A single arginine stands out on this site: it is the only one the binder faces, on a helical surface that also carries histidines and several glutamates. The target is an HTH HARE-type domain-containing protein from Bacteroidota. Around that arginine, one stretch of helix offers the glutamates, while loops near both ends of the chain add leucine, isoleucine and tyrosine. A binder here has to meet charge and grease side by side.

Target sequence: MLNKLTLHEAIIEVLESKPGKKATTQEIASEINSKKLYIRKDKQQLPAYQVMMRTKLAKGRYHHLFDFMEPDIVKLKNIYTLK

The binder is a nanobody, numbered sequentially along the chain shown. Starting sequence: QVQLQESGGGLVMTGGSLRLSCAVSGRISSRAYLAWFRQAPGKEREFVSGMSWSDGSSYSADSVKDRFTISRDKTKNTVYLQMNSLKPEDTAVYYCAAVYAITADYIGKAEGYDYWGQGTQVTVSS

Predicted structure:
């Protein structure tokens, strides 16, 4: 399989390791691309606007996971953590 | 990505027991959460029991917590639901669900889960 992770799962992986669990959409896209955490079917680089669309928009589907702080910062909400 | 396949449903008398299985194919994240939901005819899907994949900690709906136990076998990539003291109101299609990571306030909500099995019917007769 080309992708072990969906896009929102890849965003979670990036943000978990960041100070304050936040980063800009560009930083997130760049890390996803460099680490190949998620590869588009057309194999083009993931652009920052797709990170924004997934976290801020998508009909609110992922608002339980992410806060979006204008203009371009995504913060990961508290994931249920073991022990 | 994962695929889920339930089995073990069937017809059982009131007071009886069943054990449901959910075979998981694909890689399971260390932070993954897995759950059983159920849906009776004409009703909304409701949370039954869920657990963390890595350490096995679990949470069950109040209506079943004394009768149903969720567990998993990491070597078989399988989650179980042991259902004891079954009642007619437990009659439903039971679904296995999974998600890569979840927030605590979504553990009991179907919206918190990305992967679903096809369901297995449990019928409890009097």
């Amino acid at each position: 399989m080309l992708n072990k992770l969906t896009l929102h799962e890849a965003i979670i992986e990036v943000l978990e390791s960041k100070p304050g669990k936040k980063a800009t959409t560009q930083e997130i896209a760049s890390e996803i691309n460099s680490k190949k955490l998620y590869i588009r079917k057309d194999k083009q680089q993931l652009p920052a606007y797709q990170v924004m669309m997934r976290t801020k928009l998508a009909k609110g589907r992922y608002h339980h996971l992410f806060d979006f702080m204008e203009p371009d910062i995504v913060k990961l909400k508290n994931i249920y953590t073991l022990k | 990505q994962v695929q889920l396949q339930e089995s073990g449903g069937g017809l059982v008398m009131t007071g009886g027991s069943l054990r449901l299985s959910c075979a998981v194919s694909g890689r399971i994240s260390s932070r993954a959460y897995l759950a059983w939901f159920r849906q009776a005819p004409g009703k909304e899907r409701e949370f039954v029991s869920g657990m963390s994949w890595s350490d096995g900690s679990s949470y069950s709906a109040d209506s079943v917590k004394d009768r149903f136990t969720i567990s998993r076998d990491k070597t078989k990539n399988t989650v179980y639901l042991q259902m004891n003291s079954l009642k007619p109101e437990d009659t439903a299609v039971y679904y296995c669900a999974a998600v890569y990571a979840i927030t605590a306030d979504y553990i009991g909500k179907a919206e918190g889960y990305d992967y679903w099995g096809q369901g297995t019917q449990v019928t409890v007769s009097s």

Everything here is computed: the structures are models, and whether a change strengthens or weakens binding is a prediction that no experiment has checked.

In the starting model, CDR3 does most of the work. Binder Asp114 forms a salt bridge with target Arg61 and a hydrogen bond to His8, though it also sits near the like charge of Glu9. Binder Tyr100 lies against Leu5, Glu9, Ile12 and Glu13, with a hydrogen bond to Glu13. In CDR1, binder Arg31 pairs with Glu13 and Tyr33 rests on Tyr80. This design is the first reference.

The first candidate carries three substitutions: isoleucine in place of Ser52 in CDR2, and proline in place of Thr103 and tryptophan in place of Glu111 in CDR3. Ser52 rests on target Leu82, Thr103 on Ile79, and Glu111 only grazes His64. Together the changes are expected to help, and the candidate becomes the reference. Ile52 now meets Thr81, while Pro103 and Trp111 both lie against His64; the backbone of Trp111 also hydrogen-bonds to Arg61. Added nonpolar and aromatic surface is a likely reason, but the three shares cannot be separated.

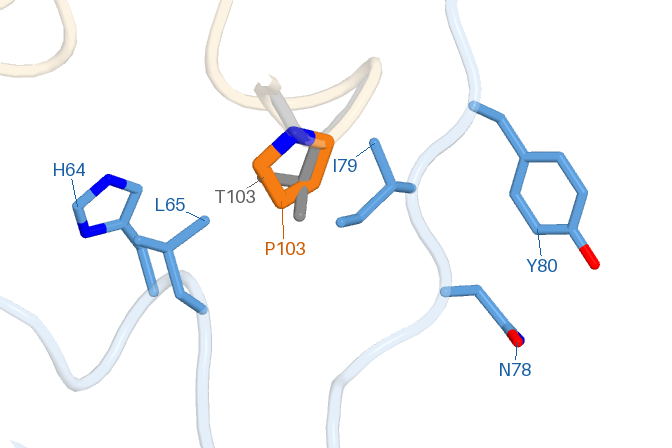
Proline in place of Thr103, with the old side chain gray, the new one orange and target residues His64, Leu65, Asn78, Ile79 and Tyr80 blue. Dashes in these pictures mark polar contacts in a single prediction; a bond that most other predictions lack is treated as absent in the text.

Next come tryptophan in place of Ser58 in CDR2, and serine in place of Ile102 and asparagine in place of Asp114 in CDR3. Ser58 has no lasting target contact, Ile102 lightly touches Ile79 and Tyr80, and Asp114 holds Arg61 and His8. The candidate is a far poorer predicted binder, and the reference stays. No reliable placement emerges, so there are no new contacts to read. Asparagine has no charge to offer Arg61, which may be part of the trouble, but the trio is not resolved.

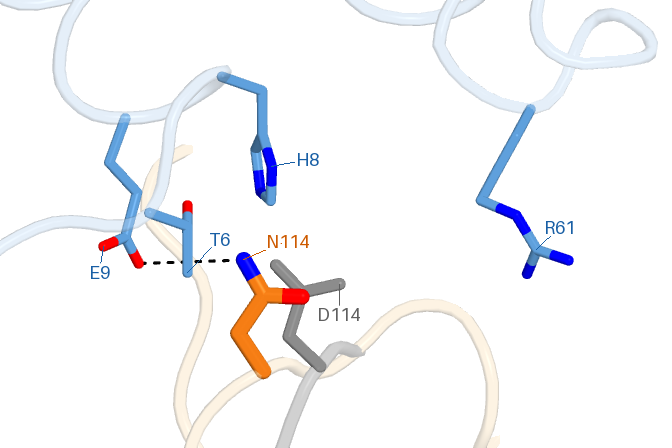
Asparagine in place of Asp114, near target residues Thr6, His8, Glu9 and Arg61.

A single substitution follows: asparagine in place of Tyr100. In the reference, this CDR3 tyrosine covers target Leu5, Glu9 and Ile12 and hydrogen-bonds to Glu13. The change is expected to hurt badly, and the reference is kept. The model no longer finds a dependable interface. Asparagine is smaller and has no aromatic ring, so it probably cannot cover the same greasy patch.

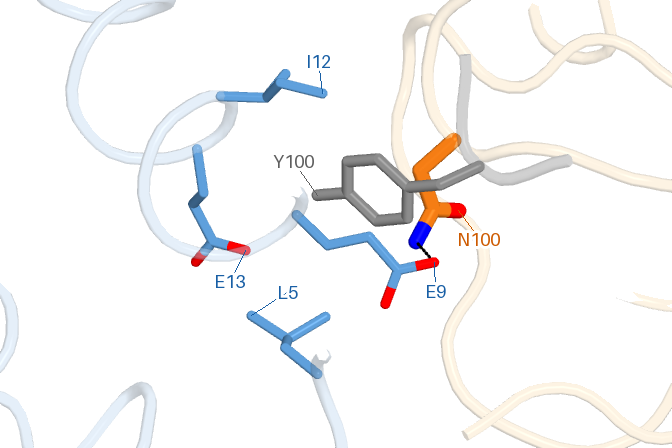
Asparagine in place of Tyr100, near target residues Leu5, Glu9, Ile12 and Glu13.

Another candidate tests Asp114 alone, with serine in its place. The aspartate's salt bridge with target Arg61 and hydrogen bond to His8 are both at stake, as is its uneasy closeness to Glu9. With serine, the nanobody is a much poorer predicted binder, and the reference does not change. The predicted interface is lost. Serine is polar but uncharged, and the missing negative charge opposite Arg61 is the likeliest cause; relief from Glu9 evidently does not make up for it.

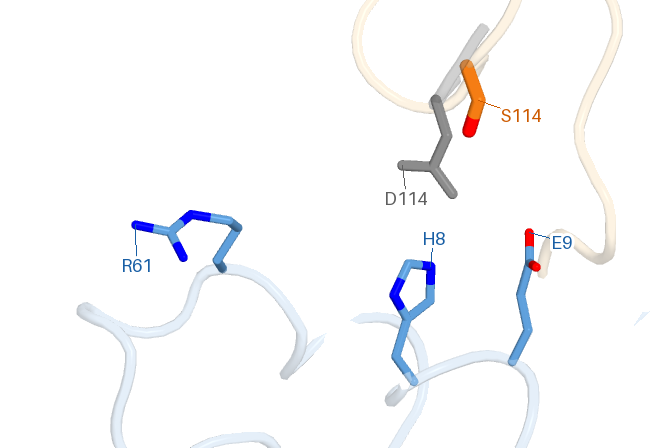
Serine in place of Asp114, near target residues His8, Glu9 and Arg61.

The next substitution puts tyrosine in place of Gly112, a CDR3 residue that just brushes target His64. It is expected to hurt, and by a wide margin, so the reference stands. No trustworthy pose remains to show where the new ring would go. The jump in size from glycine, which has no side chain, suggests crowding in a tight part of the loop.

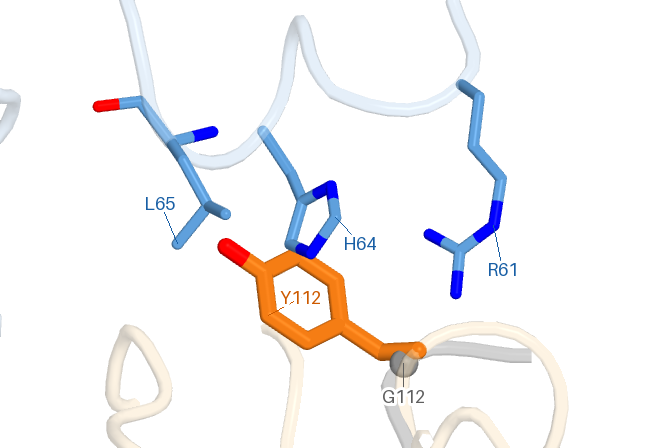
Tyrosine in place of Gly112, laid onto the earlier design's pose, near target residues Arg61, His64 and Leu65.

A subtler candidate has valine in place of Ile102, the CDR3 residue in light contact with target Ile79 and Tyr80. It is a poorer predicted binder, though not drastically so, and is not carried forward. Val102 still grazes Ile79 but no longer reaches Tyr80. Valine is just as nonpolar but slightly smaller, and that small loss of surface may account for the drop.

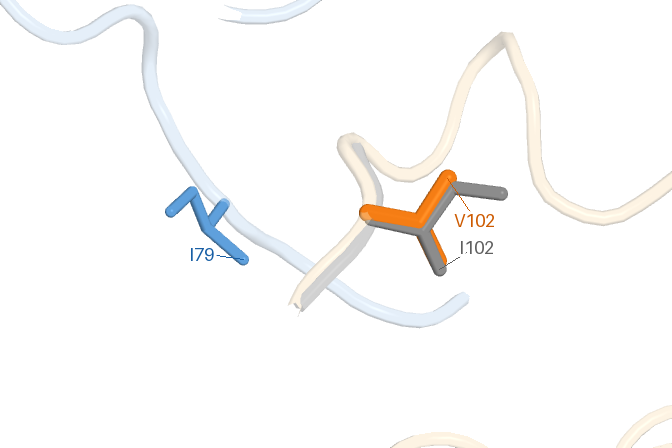
Valine in place of Ile102, near target residue Ile79.

Three substitutions arrive together: glutamate in place of Asp55 and valine in place of Ser58, both in CDR2, and leucine in place of Tyr100 in CDR3. Neither CDR2 residue has a steady target contact in the reference, whereas Tyr100 covers Leu5, Glu9 and Ile12 and bonds to Glu13. The set is expected to hurt severely, leaving the reference as it was. Again no confident interface is modelled. Leucine is greasy but has neither ring nor hydroxyl, a plausible weakness, though the CDR2 changes may contribute.

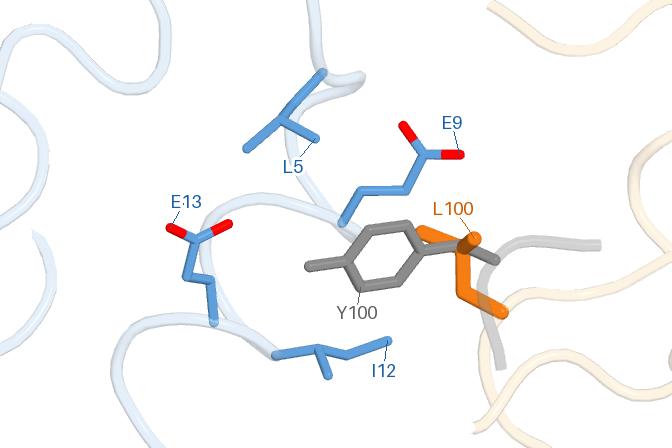
Leucine in place of Tyr100, near target residues Leu5, Glu9, Ile12 and Glu13.

Now arginine is placed at Ser58, glutamine at Gly112 and valine at Asp114. The serine makes no lasting contact, the glycine skims target His64, and the aspartate carries the link to Arg61 and His8. This candidate is a far poorer predicted binder, so none of it is kept. The binding pose cannot be assigned with confidence. Valine removes the charge facing Arg61 and glutamine adds bulk at a glycine; either could matter, and the combination does not say which.

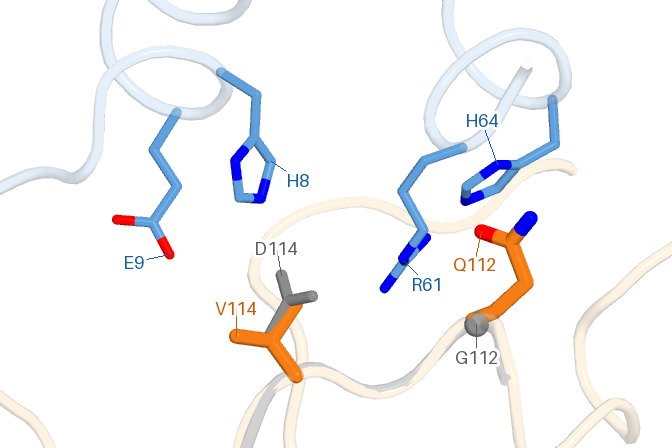
Valine in place of Asp114 and glutamine in place of Gly112, laid onto the earlier design's pose, near target residues His8, Glu9, Arg61 and His64.

Valine in place of Tyr113 is tried alone. This CDR3 tyrosine has no steady contact with the target in the reference. Even so, the substitution is expected to hurt a great deal, and the reference remains. The model gives no dependable pose, and the contacts do not explain why. Perhaps the aromatic ring supports the loop from within, which valine could not do as well.

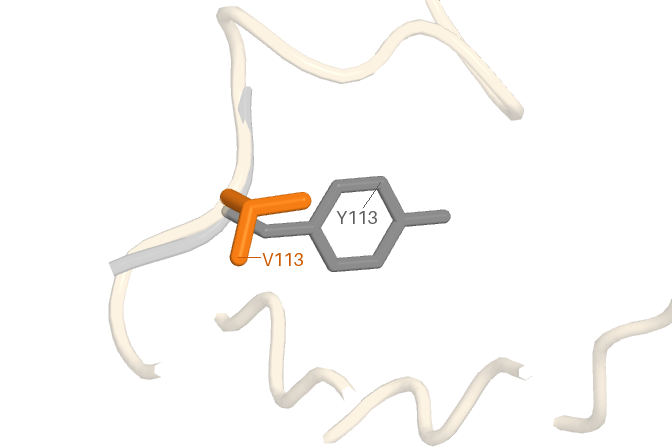
Valine in place of Tyr113, laid onto the earlier design's pose, with no target residue close enough to be drawn.

The following candidate combines tyrosine in place of Arg31 in CDR1, lysine in place of Ser57 in CDR2 and asparagine in place of Asp114 in CDR3. In the reference, Arg31 lies against target Glu16 and forms a salt bridge with it; Ser57 has no steady contact; Asp114 pairs with Arg61. Binding is predicted to be much poorer, and the reference holds. No interface can be read from the result. Two charged partners are lost at once, a reasonable suspicion but not a separated one.

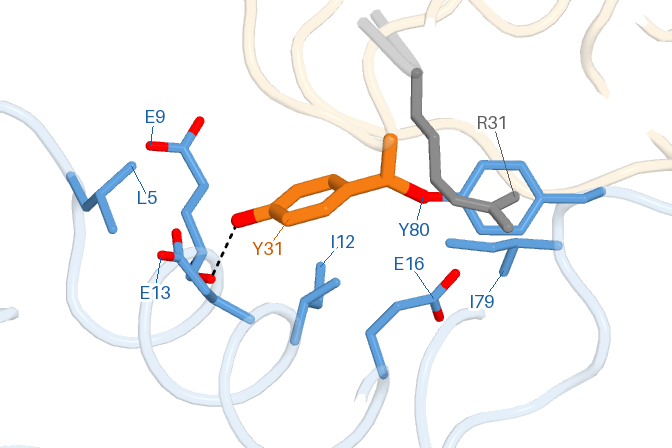
Tyrosine in place of Arg31, near target residues Leu5, Glu9, Ile12, Glu13, Glu16, Ile79 and Tyr80.

Arg31 then changes by itself, to leucine. What is at risk is the packing and salt bridge with target Glu16. The candidate is a far poorer predicted binder, and the arginine stays in the reference. Leu31 has no lasting contact with the target. A nonpolar side chain cannot answer the negative charge of Glu16, which is the simplest explanation.

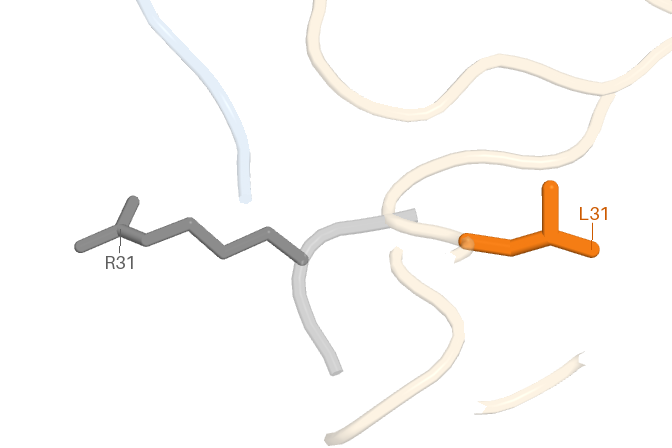
Leucine in place of Arg31, with the old binder laid onto the new pose and no target residue close enough to be drawn.

Lysine in place of Ala104 is the next single substitution. The CDR3 alanine touches target Tyr80 and Leu82. The change is expected to help, and Lys104 joins the reference. The lysine lies against Tyr80, giving up Leu82, while the backbone of Arg31 gains a hydrogen bond to Thr81. A longer side chain offers more surface to the tyrosine ring, which may be the source of the gain.

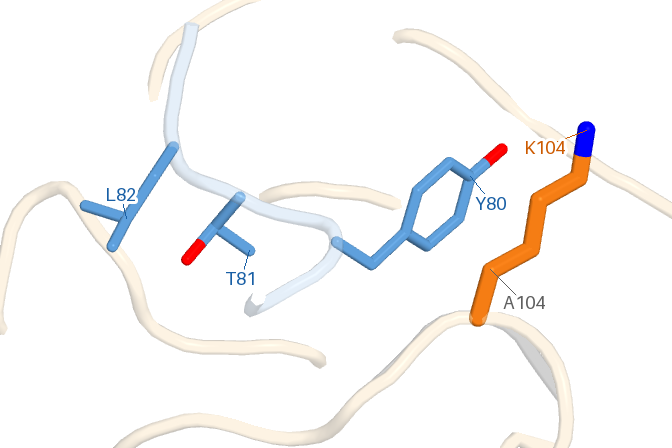
Lysine in place of Ala104, near target residues Tyr80, Thr81 and Leu82.

Three modest substitutions come as a set: histidine in place of Ala32 in CDR1, and alanine in place of Gly112 and phenylalanine in place of Tyr113 in CDR3. The old residues only graze the target, at Thr81, His64 and Arg61 respectively. The set makes a better predicted binder and becomes the new reference. All three light touches persist, so the contacts do not explain the improvement. Alanine adds very little bulk and phenylalanine keeps an aromatic ring, which at least fits their being tolerated.

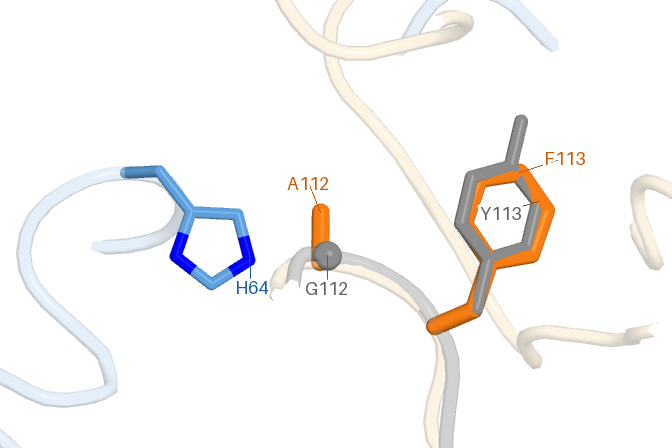
Alanine in place of Gly112 and phenylalanine in place of Tyr113, near target residue His64.

Asparagine then replaces both His32 and Ile52, with arginine in place of Lys104. His32 skims target Thr81, Ile52 packs against Tyr80 and Thr81, and Lys104 rests on Tyr80. This is a poorer predicted binder, and the reference is unchanged. Asn32 loses its contact, Asn52 shifts to Leu82, and Arg104 still covers Tyr80. Polar asparagine is a weaker match than isoleucine for a greasy surface, a possible reason, though the set does not isolate it.

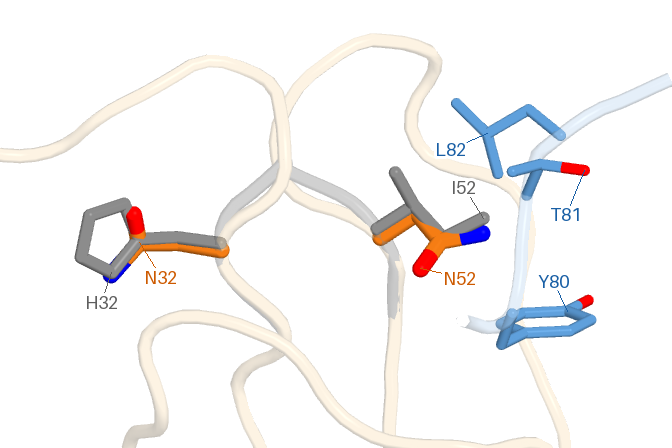
Asparagine in place of Ile52 and of His32, near target residues Tyr80, Thr81 and Leu82.

Another trio puts glycine in place of Arg31, leucine in place of Tyr33 and arginine in place of Phe113. Arg31 bridges to target Glu16, touches Leu82 and bonds through its backbone to Thr81; Tyr33 covers Tyr80 and Thr81; Phe113 brushes Arg61. The candidate is expected to bind far less well, and the reference is retained. The interface is no longer predicted with confidence. Glycine removes the charge that meets Glu16, and a new arginine near Arg61 invites repulsion; the individual costs remain unknown.

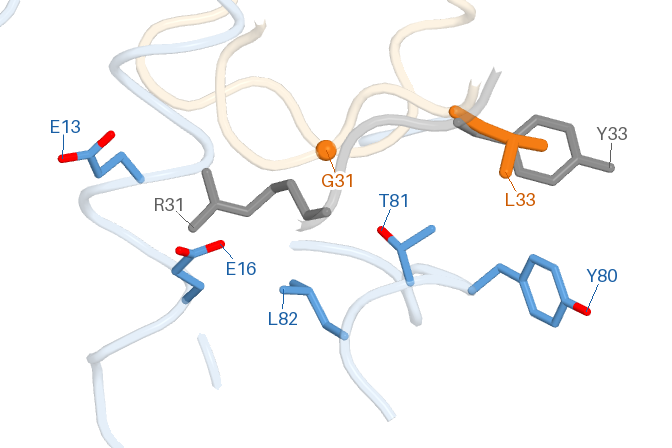
Glycine in place of Arg31 and leucine in place of Tyr33, laid onto the earlier design's pose, near target residues Glu13, Glu16, Tyr80, Thr81 and Leu82.

Three CDR3 positions change next: serine in place of Pro103, threonine in place of Asp114 and phenylalanine in place of Tyr115. Pro103 packs among target His64, Leu65 and Ile79, Asp114 holds Arg61 and His8, and Tyr115 hydrogen-bonds to Glu9. Predicted binding falls sharply, and the reference persists. No reliable pose survives. Threonine cannot replace the aspartate's charge, a likely contributor among three.

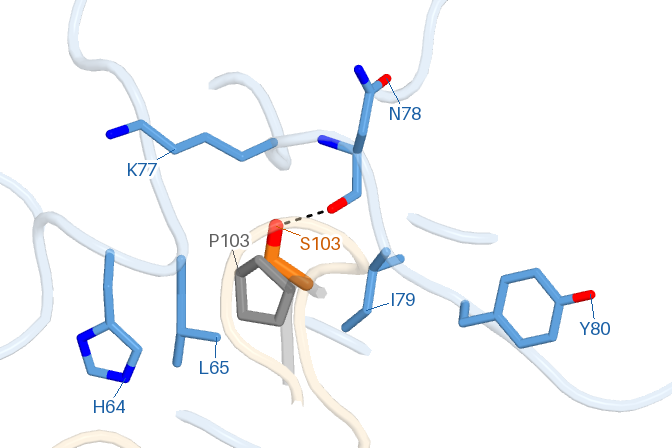
Serine in place of Pro103, near target residues His64, Leu65, Lys77, Asn78, Ile79 and Tyr80.

Phenylalanine in place of Tyr115 is also examined alone, which puts the hydrogen bond to target Glu9 directly to the test. The substitution is expected to hurt badly, and Tyr115 is kept. Phe115 only skims Glu9, and two other contacts vanish: the backbone bond between Gln1 and Lys4, and the one from the backbone of Trp111 to Arg61. The two side chains differ only by a hydroxyl, so losing that polar group is the probable trigger.

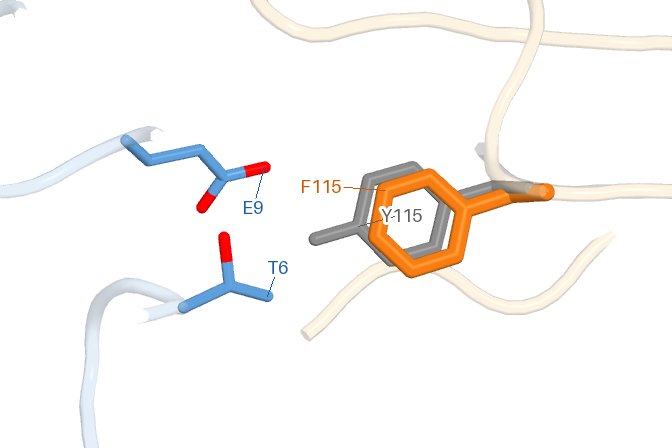
Phenylalanine in place of Tyr115, near target residues Thr6 and Glu9.

The overall best is therefore the reference with Ile52, Pro103, Trp111, Lys104, His32, Ala112 and Phe113. It is a far better predicted binder than the starting design, and its modelled interface is confident.

Final sequence: QVQLQESGGGLVMTGGSLRLSCAVSGRISSRHYLAWFRQAPGKEREFVSGMIWSDGSSYSADSVKDRFTISRDKTKNTVYLQMNSLKPEDTAVYYCAAVYAIPKDYIGKAWAFDYWGQGTQVTVSS

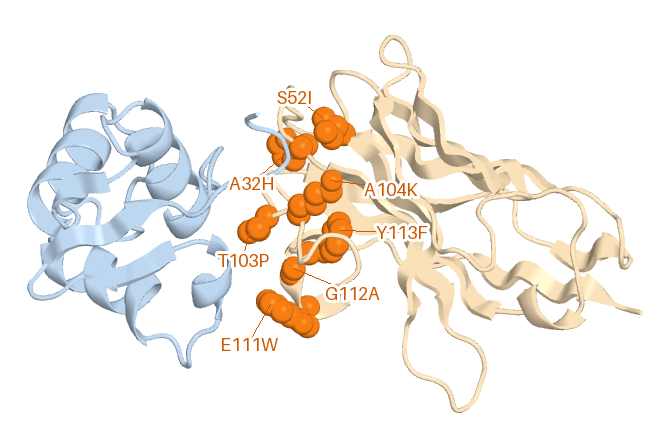
The whole final complex, target pale blue and binder pale orange, with the side chains that differ from the start as orange spheres.

What the predictions favor on this target is a few exact polar partners set within nonpolar cover. Position 114 wants a negative charge for Arg61: serine alone fails there, and asparagine, valine and threonine all appear in losing sets. Position 31 wants a positive charge for the glutamates; leucine alone is costly, and tyrosine and glycine fare no better in combination. Tyr115 needs its hydroxyl near Glu9. Tyr100 seems to need both ring and hydroxyl, since asparagine fails alone and leucine fails in company.

Around these, nonpolar and aromatic surface suits His64, Ile79 and the Tyr80 to Leu82 stretch. Isoleucine at 102 is preferred to valine. Isoleucine at 52, proline at 103 and tryptophan at 111 are favored as a group, without separate proof, and lysine at 104 helps by itself beside Tyr80. Position 112 should stay small: tyrosine is predicted to be harmful, while alanine is accepted within a winning set. Position 113 appears to want an aromatic residue, though its contacts are slight. The things to avoid are uncharged replacements at 31 and 114, bulk at 112, and the loss of even one hydroxyl at 115. Changes at 55, 57 and 58 appear only in losing sets, so their own effects remain open.